Target, a DUF951 domain-containing protein from Aminiphilus: MSAKMGYYRNPIEPGTLLELKKKHPCGSRIWEVVRVGVLIRVRCRVCGRCLDMEPLALRSAVLGEAEK

Starting antibody Fv: VH: EVQLVESGGGLIQPGGSLRLSCSASEFTFDDDRLTWVRQAPGKGLEWVSIIADEDLISYADSVKGRFSISRDDSRNTLYLQMNSLRAEDTAVYYCARDSPYSYDSDSLEAFDIWGQGTMVTVSS VL: QSALTQPPSASGSPGQSVTISCTGTRSDIGDDPYVSWYQQHPGKAPKLIISEDSIRPSGVPARFSGSKSGNRASLTVSGLQTEDEADYYCSSMIKGSSADVFGTGTKVTVL

Predicted complex (target, then binder):
Amino acid sequence: MSAKMGYYRNPIEPGTLLELKKKHPCGSRIWEVVRVGVLIRVRCRVCGRCLDMEPLALRSAVLGEAEK
Amino acid sequence: EVQLVESGGGLIQPGGSLRLSCSASEFTFDDDRLTWVRQAPGKGLEWVSIIADEDLISYADSVKGRFSISRDDSRNTLYLQMNSLRAEDTAVYYCARDSPYSYDSDSLEAFDIWGQGTMVTVSS
Amino acid sequence: QSALTQPPSASGSPGQSVTISCTGTRSDIGDDPYVSWYQQHPGKAPKLIISEDSIRPSGVPARFSGSKSGNRASLTVSGLQTEDEADYYCSSMIKGSSADVFGTGTKVTVL
């Protein structure tokens, strides 16, 4: 696997901004990591809804880091 | 029983201010997205404001600049500061929440818990 | 910000079906934004009955069903019962924002 194939390898910590491959129904791909545990909780930065994802599923869904 | 309970409603003159509170019992807000929805007597539901976190807040055009939403997660309480009140703001005010969802679970993108409302009457 | 359009009333006899429309723009209702439906009995808070266009929360009777096509969503109450007499509201997120919008509301009368 490589980062170019969508496998994100950097640390995932609260506050990290990620662009995900799949667009949320609100139209955004920008998510902020808000909690890290057995699941990683991300919040859509446009609509504010949160999604819980398994860590490997999240890493596979990332296009890249986003800027604040 | 999980509940949201609104308080702070009452009778106020136009131009006055009120602060509404919404407290959760038997659950914590955590990362919930929290909203205020109002309903004028005999009328429909009107979305008022939402807060996800301090950087993600939105208001209906009819209340922008007059109302301010905030949350204090340590007190498990949502607030709505209402300033420059008008007769048109007369309504029952509900708080509601949606919680984080998981793609593979029964979690839902919708307001699944509502309070019973608090009445605000703006009248001379 | 405009409300989603619903008929002001609908009625049916016990056992019949009632369908309520909810119409908006593509930015309100369309391919992306989810539609939810709420039931409100007189003097009570709204209760969620349909989310994500067609999903029933646990405990909501199967006679409630939702669908969406284009900028129009529909709620159908089949096998109408007297306790289904209530006001019904659709709701949607506004695409590209954190704001939501409610429909104008439909009063369902059971004859």

The site spans the target's Lys22–Gly27 loop and the strands and loops from Val34 to Glu54, where five arginines make it rich in positive charge. The structures and binding outcomes here are all computed, with no experimental measurements behind them.

Residues are numbered sequentially along each chain. Antibody residues are labeled heavy or light, and all others belong to the target. Each candidate is made from, and compared with, the best design so far, called the incumbent.

## Candidate 1

Heavy arginine 33 goes to lysine, heavy aspartate 98 to leucine and heavy tyrosine 101 to serine. The arginine hydrogen-bonds to the Cys47 backbone, the aspartate pairs with Arg49, and the tyrosine touches His24, Cys50 and Leu51.

Predicted binding is weaker. The lysine keeps the hydrogen bond, but the leucine cannot form a salt bridge and the serine retains only backbone bonds. These losses probably add up.

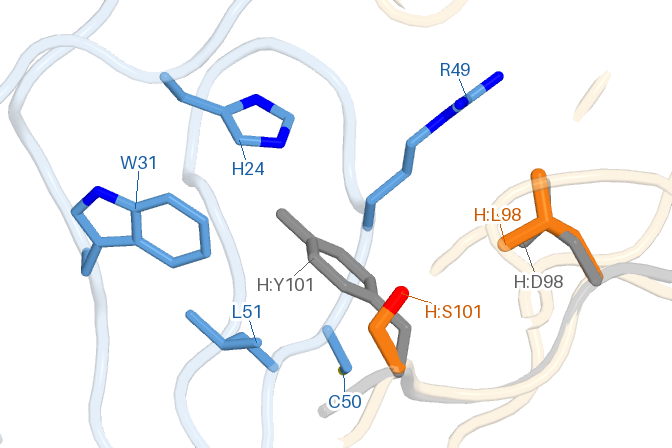
Heavy tyrosine 101 to serine and aspartate 98 to leucine near His24, Arg49 and Leu51, with old side chains gray, new ones orange and target residues blue. The close-ups each come from a single predicted structure, whose polar contacts are dashed; only those that persist from model to model count as bonds in the text.

## Candidate 2

The edits are heavy arginine 33 to aspartate, heavy alanine 52 to aspartate and light glycine 96 to valine. Both heavy residues lie against Gly48, and the glycine bonds with Cys26 through its backbone.

The combination is computed to be very unfavorable, with no reliable bound structure. Even on a positive surface, acids may fit poorly against Gly48.

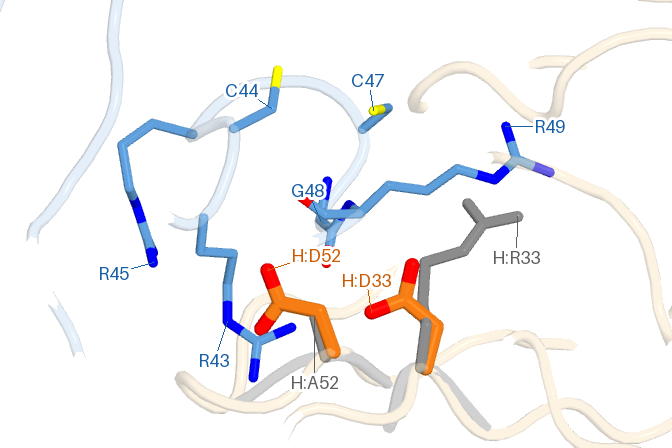
Heavy arginine 33 and alanine 52 to aspartate, overlaid on the earlier pose near Arg43, Cys47 and Gly48.

## Candidate 3

Heavy arginine 33, bonded to Cys47, goes to methionine. Heavy aspartate 55 to threonine alters a residue grazing Arg45, and heavy glutamate 109 to glutamine neutralizes a partner of Arg49.

Predicted binding is much weaker, and the placement becomes uncertain. Losing the arginine's hydrogen bond and the glutamate's charge together may be responsible.

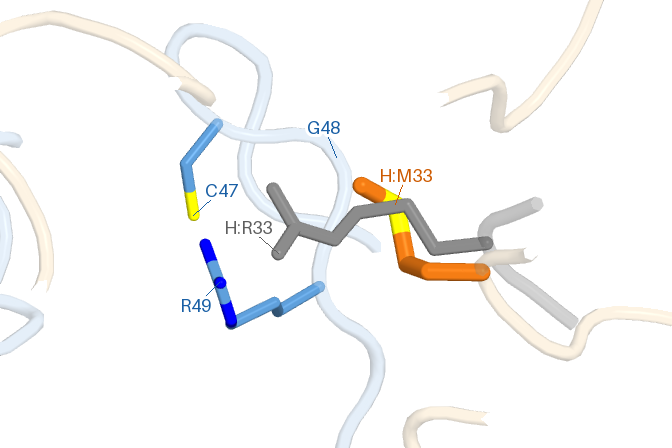
Heavy arginine 33 to methionine near Cys47, Gly48 and Arg49.

## Candidate 4

This candidate takes heavy leucine 56 to isoleucine, heavy glutamate 109 to methionine and light methionine 93 to glutamine. The leucine covers Arg45 through Gly48, the glutamate binds His24 and Arg49, and the methionine touches His24 and Cys26.

Predicted binding is stronger, making this the incumbent. Heavy Ile56 covers just Cys47 and Gly48, heavy Met109 rests on Pro25 and Arg49, and light Gln93 hydrogen-bonds to Arg49. The nonpolar and polar roles seem to trade places productively. Heavy Asp30 also gains salt bridges to Arg35 and Arg41.

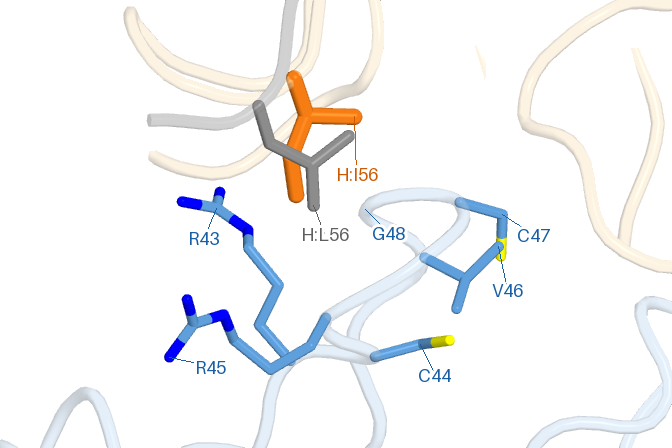
Heavy leucine 56 to isoleucine beside Arg45 through Gly48.

## Candidate 5

Heavy methionine 109, on Pro25 and Arg49, goes to phenylalanine, and light aspartate 32, on Gly27, goes to tryptophan.

The pair is computed to be unfavorable. The phenylalanine trades Pro25 for Leu51, while the tryptophan only brushes Pro25. Rigid rings may follow this loop less closely.

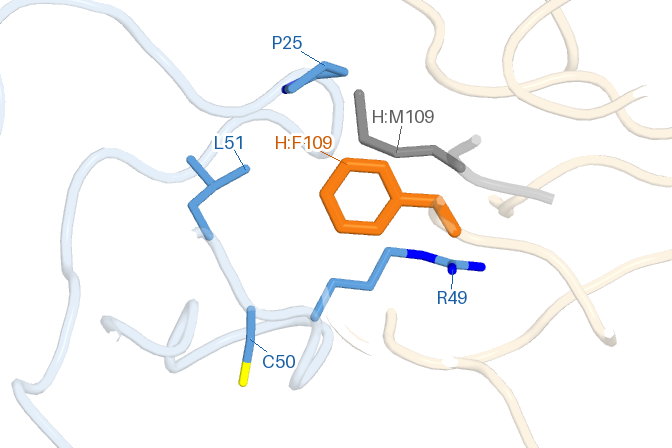
Heavy methionine 109 to phenylalanine near Pro25, Arg49 and Leu51.

## Candidate 6

Here the edits are heavy arginine 33 to isoleucine, heavy proline 100 to valine and light serine 97 to glycine. The arginine bonds to Cys47, the proline sits against Arg41 and Cys50, and the serine skims Cys26, Val46 and Cys47.

Predicted binding falls sharply, leaving no dependable model of the complex. Isoleucine cannot supply the arginine's hydrogen bond, and the other edits may loosen their loops.

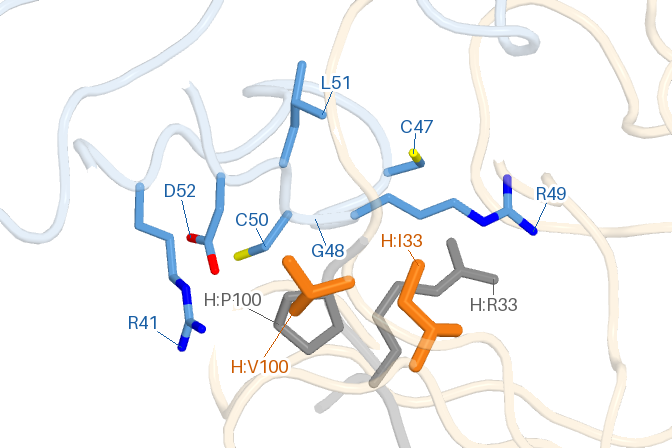
Heavy arginine 33 to isoleucine and proline 100 to valine near Arg41, Cys47 and Cys50.

## Candidate 7

Heavy alanine 52 goes to arginine, heavy aspartate 53 to glutamate and heavy serine 102 to aspartate. They respectively touch Gly48, pair with Arg43, and graze Leu39 and Asp52.

The result is computed to be strongly unfavorable, and the docking is unresolved. A long, positive side chain may crowd Gly48 and repel nearby target arginines.

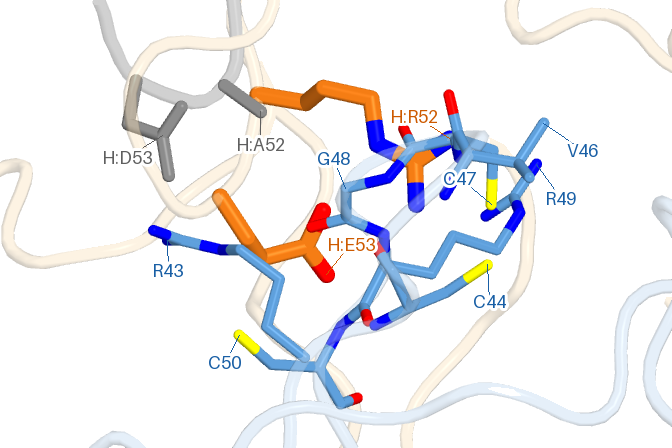
Heavy alanine 52 to arginine and aspartate 53 to glutamate, overlaid on the earlier pose near Arg43 and Gly48.

## Candidate 8

Heavy proline 100 to leucine changes the contact with Arg41 and Cys50. Light serine 97 to proline replaces a residue at the fringe of Cys26, Val46 and Cys47.

Predicted binding is far weaker, without a trustworthy pose. Removing one proline and adding another could reshape both CDR3 loops.

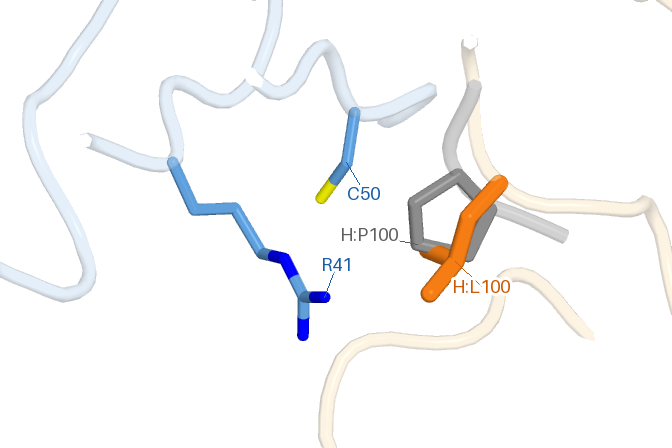
Heavy proline 100 to leucine beside Arg41 and Cys50.

## Candidate 9

The light chain takes aspartate 32 to tyrosine, glycine 96 to asparagine and serine 97 to aspartate. The first touches Gly27, the second bonds with Cys26, and the third makes only glancing contacts.

These edits are computed to be unfavorable. The latter two positions keep their contacts, but the tyrosine finds no stable partner, so losing Gly27 is a plausible cost.

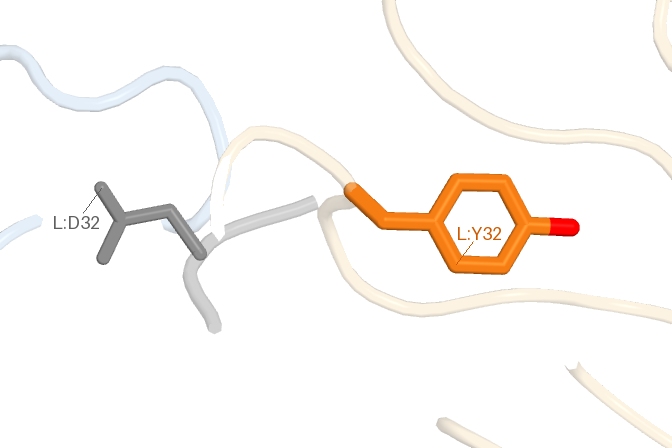
Light aspartate 32 to tyrosine, with the old binder overlaid on the new pose and no target residue close enough to show.

## Candidate 10

Heavy isoleucine 56, on Cys47 and Gly48, goes to serine, and heavy methionine 109, on Pro25 and Arg49, to leucine. Light serine 97, at the interface's edge, goes to glutamate.

Predicted binding weakens. The leucine preserves the methionine's contacts, but heavy Ser56 hardly reaches the target, and heavy Arg33 loses Cys47 and Gly48. That patch probably needs a larger nonpolar cover.

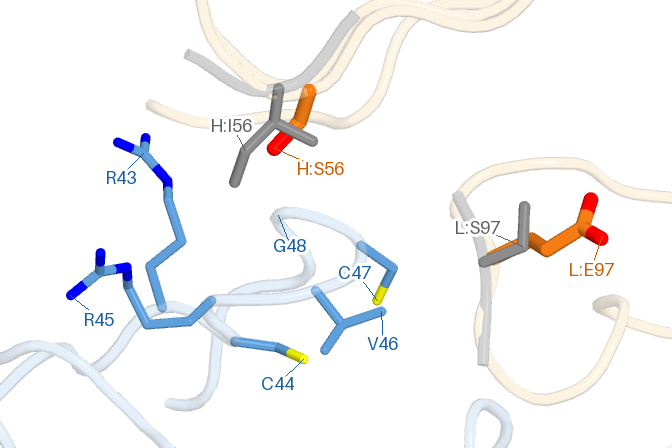
Heavy isoleucine 56 to serine and light serine 97 to glutamate near Val46, Cys47 and Gly48.

## Candidate 11

Heavy tyrosine 103, which lacks a consistent contact, goes to valine. Light aspartate 32, on Gly27, goes to leucine.

The incumbent keeps the stronger predicted binding. The valine reaches Leu51, but the leucine disengages and heavy Asp31 leaves Cys50, losses that may outweigh the gain.

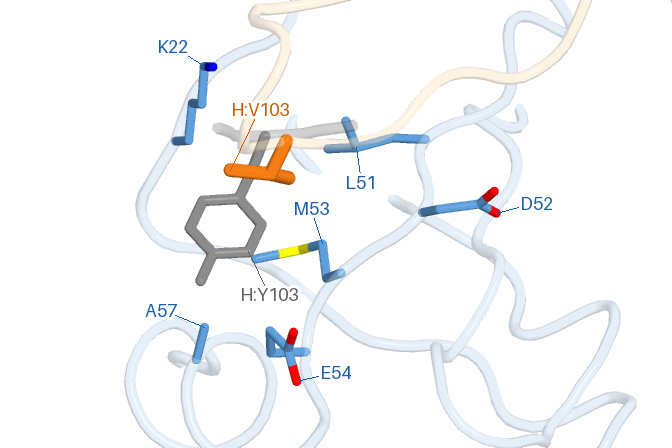
Heavy tyrosine 103 to valine near Lys22, Leu51 and Glu54.

## Candidate 12

The edits are heavy aspartate 98 to alanine, light aspartate 32 to tryptophan and light serine 98 to lysine. The original residues meet Arg49, Gly27 and Cys47, respectively.

This set is computed to be highly unfavorable and yields no convincing complex. Removing two acids and adding a base likely suits the positive site poorly.

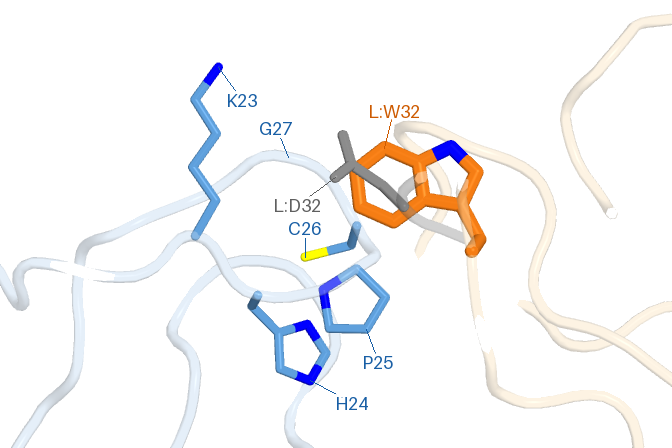
Light aspartate 32 to tryptophan beside Lys23 through Gly27.

## Candidate 13

Heavy aspartate 53, salt-bridged to Arg43, goes to threonine, and light tyrosine 34, against Pro25, goes to glutamine.

The pair is computed to be favorable and is carried forward. Both new residues still touch the same partners, and light Gln93 now reaches Pro25 too. The salt bridge appears dispensable, and a slimmer light residue 34 may allow closer packing.

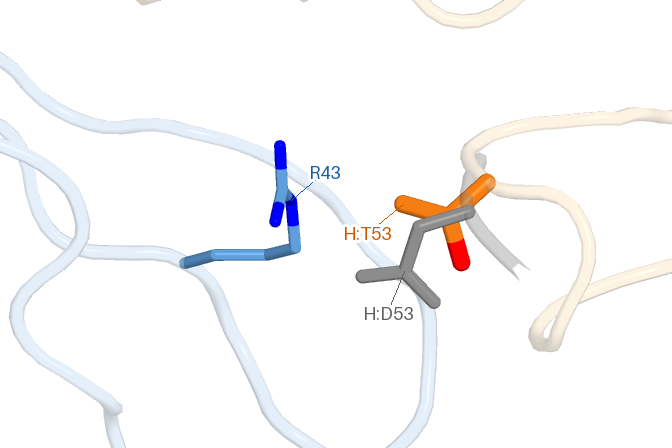
Heavy aspartate 53 to threonine beside Arg43.

## Candidate 14

Heavy proline 100, on Arg41 and Cys50, goes to valine, and heavy serine 102, grazing Asp52, to asparagine. Light glutamine 93, hydrogen-bonded to Arg49, goes to leucine.

Predicted binding is weaker. The valine keeps the proline's contacts and adds Leu51, while the asparagine stays peripheral. The leucine loses both Pro25 and the Arg49 bond, the likeliest cost.

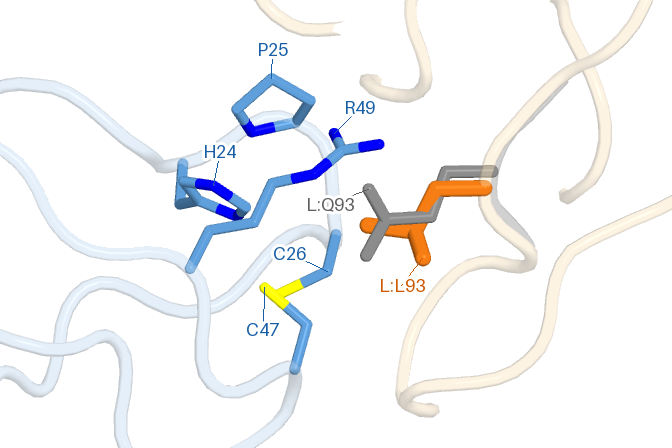
Light glutamine 93 to leucine near Pro25, Cys26, Cys47 and Arg49.

## Candidate 15

Heavy aspartate 104 to glutamate and heavy leucine 108 to phenylalanine change residues with no lasting target contact. Light glycine 96, backbone-bonded to Cys26, goes to serine.

Predicted binding strengthens, and this becomes the incumbent. The serine keeps the bond, the phenylalanine stays out of contact, and the glutamate touches Glu54 despite their matching charges. These contacts do not explain the gain.

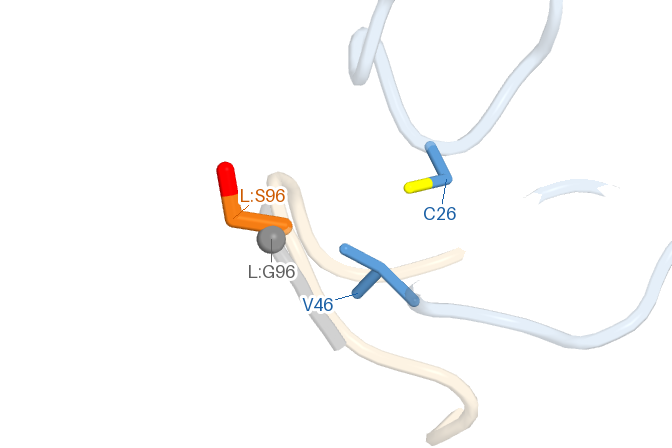
Light glycine 96 to serine near Cys26 and Val46.

## Candidate 16

Heavy glutamate 104 goes to asparagine, heavy methionine 109 to glutamate and light glutamine 34 to tyrosine. The glutamate touches Glu54, the methionine spans His24, Pro25 and Arg49, and the glutamine meets Pro25.

Predicted binding is much weaker. The asparagine only grazes Glu54 and the tyrosine keeps Pro25, while heavy Glu109 retains just Arg49, without a salt bridge. Light Asp32 also leaves Gly27, suggesting a poorer fit along that loop.

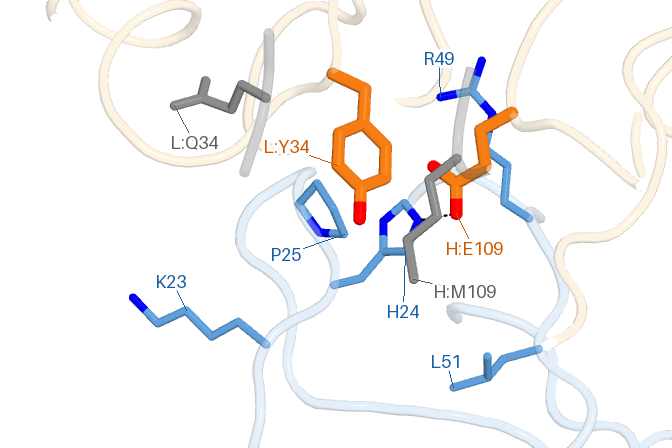
Heavy methionine 109 to glutamate and light glutamine 34 to tyrosine near His24, Pro25 and Arg49.

## The resulting design

Candidate 15 is the overall best, with far stronger predicted binding than the start and a confidently modeled interface. It carries heavy Thr53, Ile56, Glu104, Phe108 and Met109, plus light Gln34, Gln93 and Ser96.

Final sequence: VH: EVQLVESGGGLIQPGGSLRLSCSASEFTFDDDRLTWVRQAPGKGLEWVSIIATEDIISYADSVKGRFSISRDDSRNTLYLQMNSLRAEDTAVYYCARDSPYSYESDSFMAFDIWGQGTMVTVSS VL: QSALTQPPSASGSPGQSVTISCTGTRSDIGDDPQVSWYQQHPGKAPKLIISEDSIRPSGVPARFSGSKSGNRASLTVSGLQTEDEADYYCSSQIKSSSADVFGTGTKVTVL

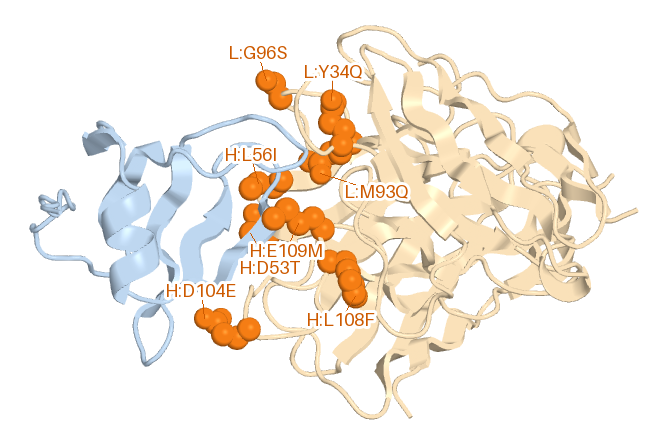
The final complex, with the target pale blue, the binder pale orange and side chains that differ from the start as orange spheres.

## What the target wants

Because the edits come in groups, preferences at single positions are inferences. The predictions favor acids at heavy 30 and 31 facing Arg35, Arg41 and Arg43, and at heavy 98 facing Arg49. Elsewhere a neutral residue can serve: threonine at heavy 53, methionine at heavy 109 over His24 and Pro25, and glutamine at light 93 to hydrogen-bond with Arg49.

Around Cys47 and Gly48, they favor arginine at heavy 33, a small residue at heavy 52 and a branched nonpolar one at heavy 56. Heavy Pro100 and Tyr101 hold the Cys50–Asp52 strand, while serine at light 96 preserves the backbone bond to Cys26.

The predictions argue against replacing heavy Arg33, neutralizing heavy Asp98, putting charge at heavy 52, or swapping light Asp32 for a bulky hydrophobic residue.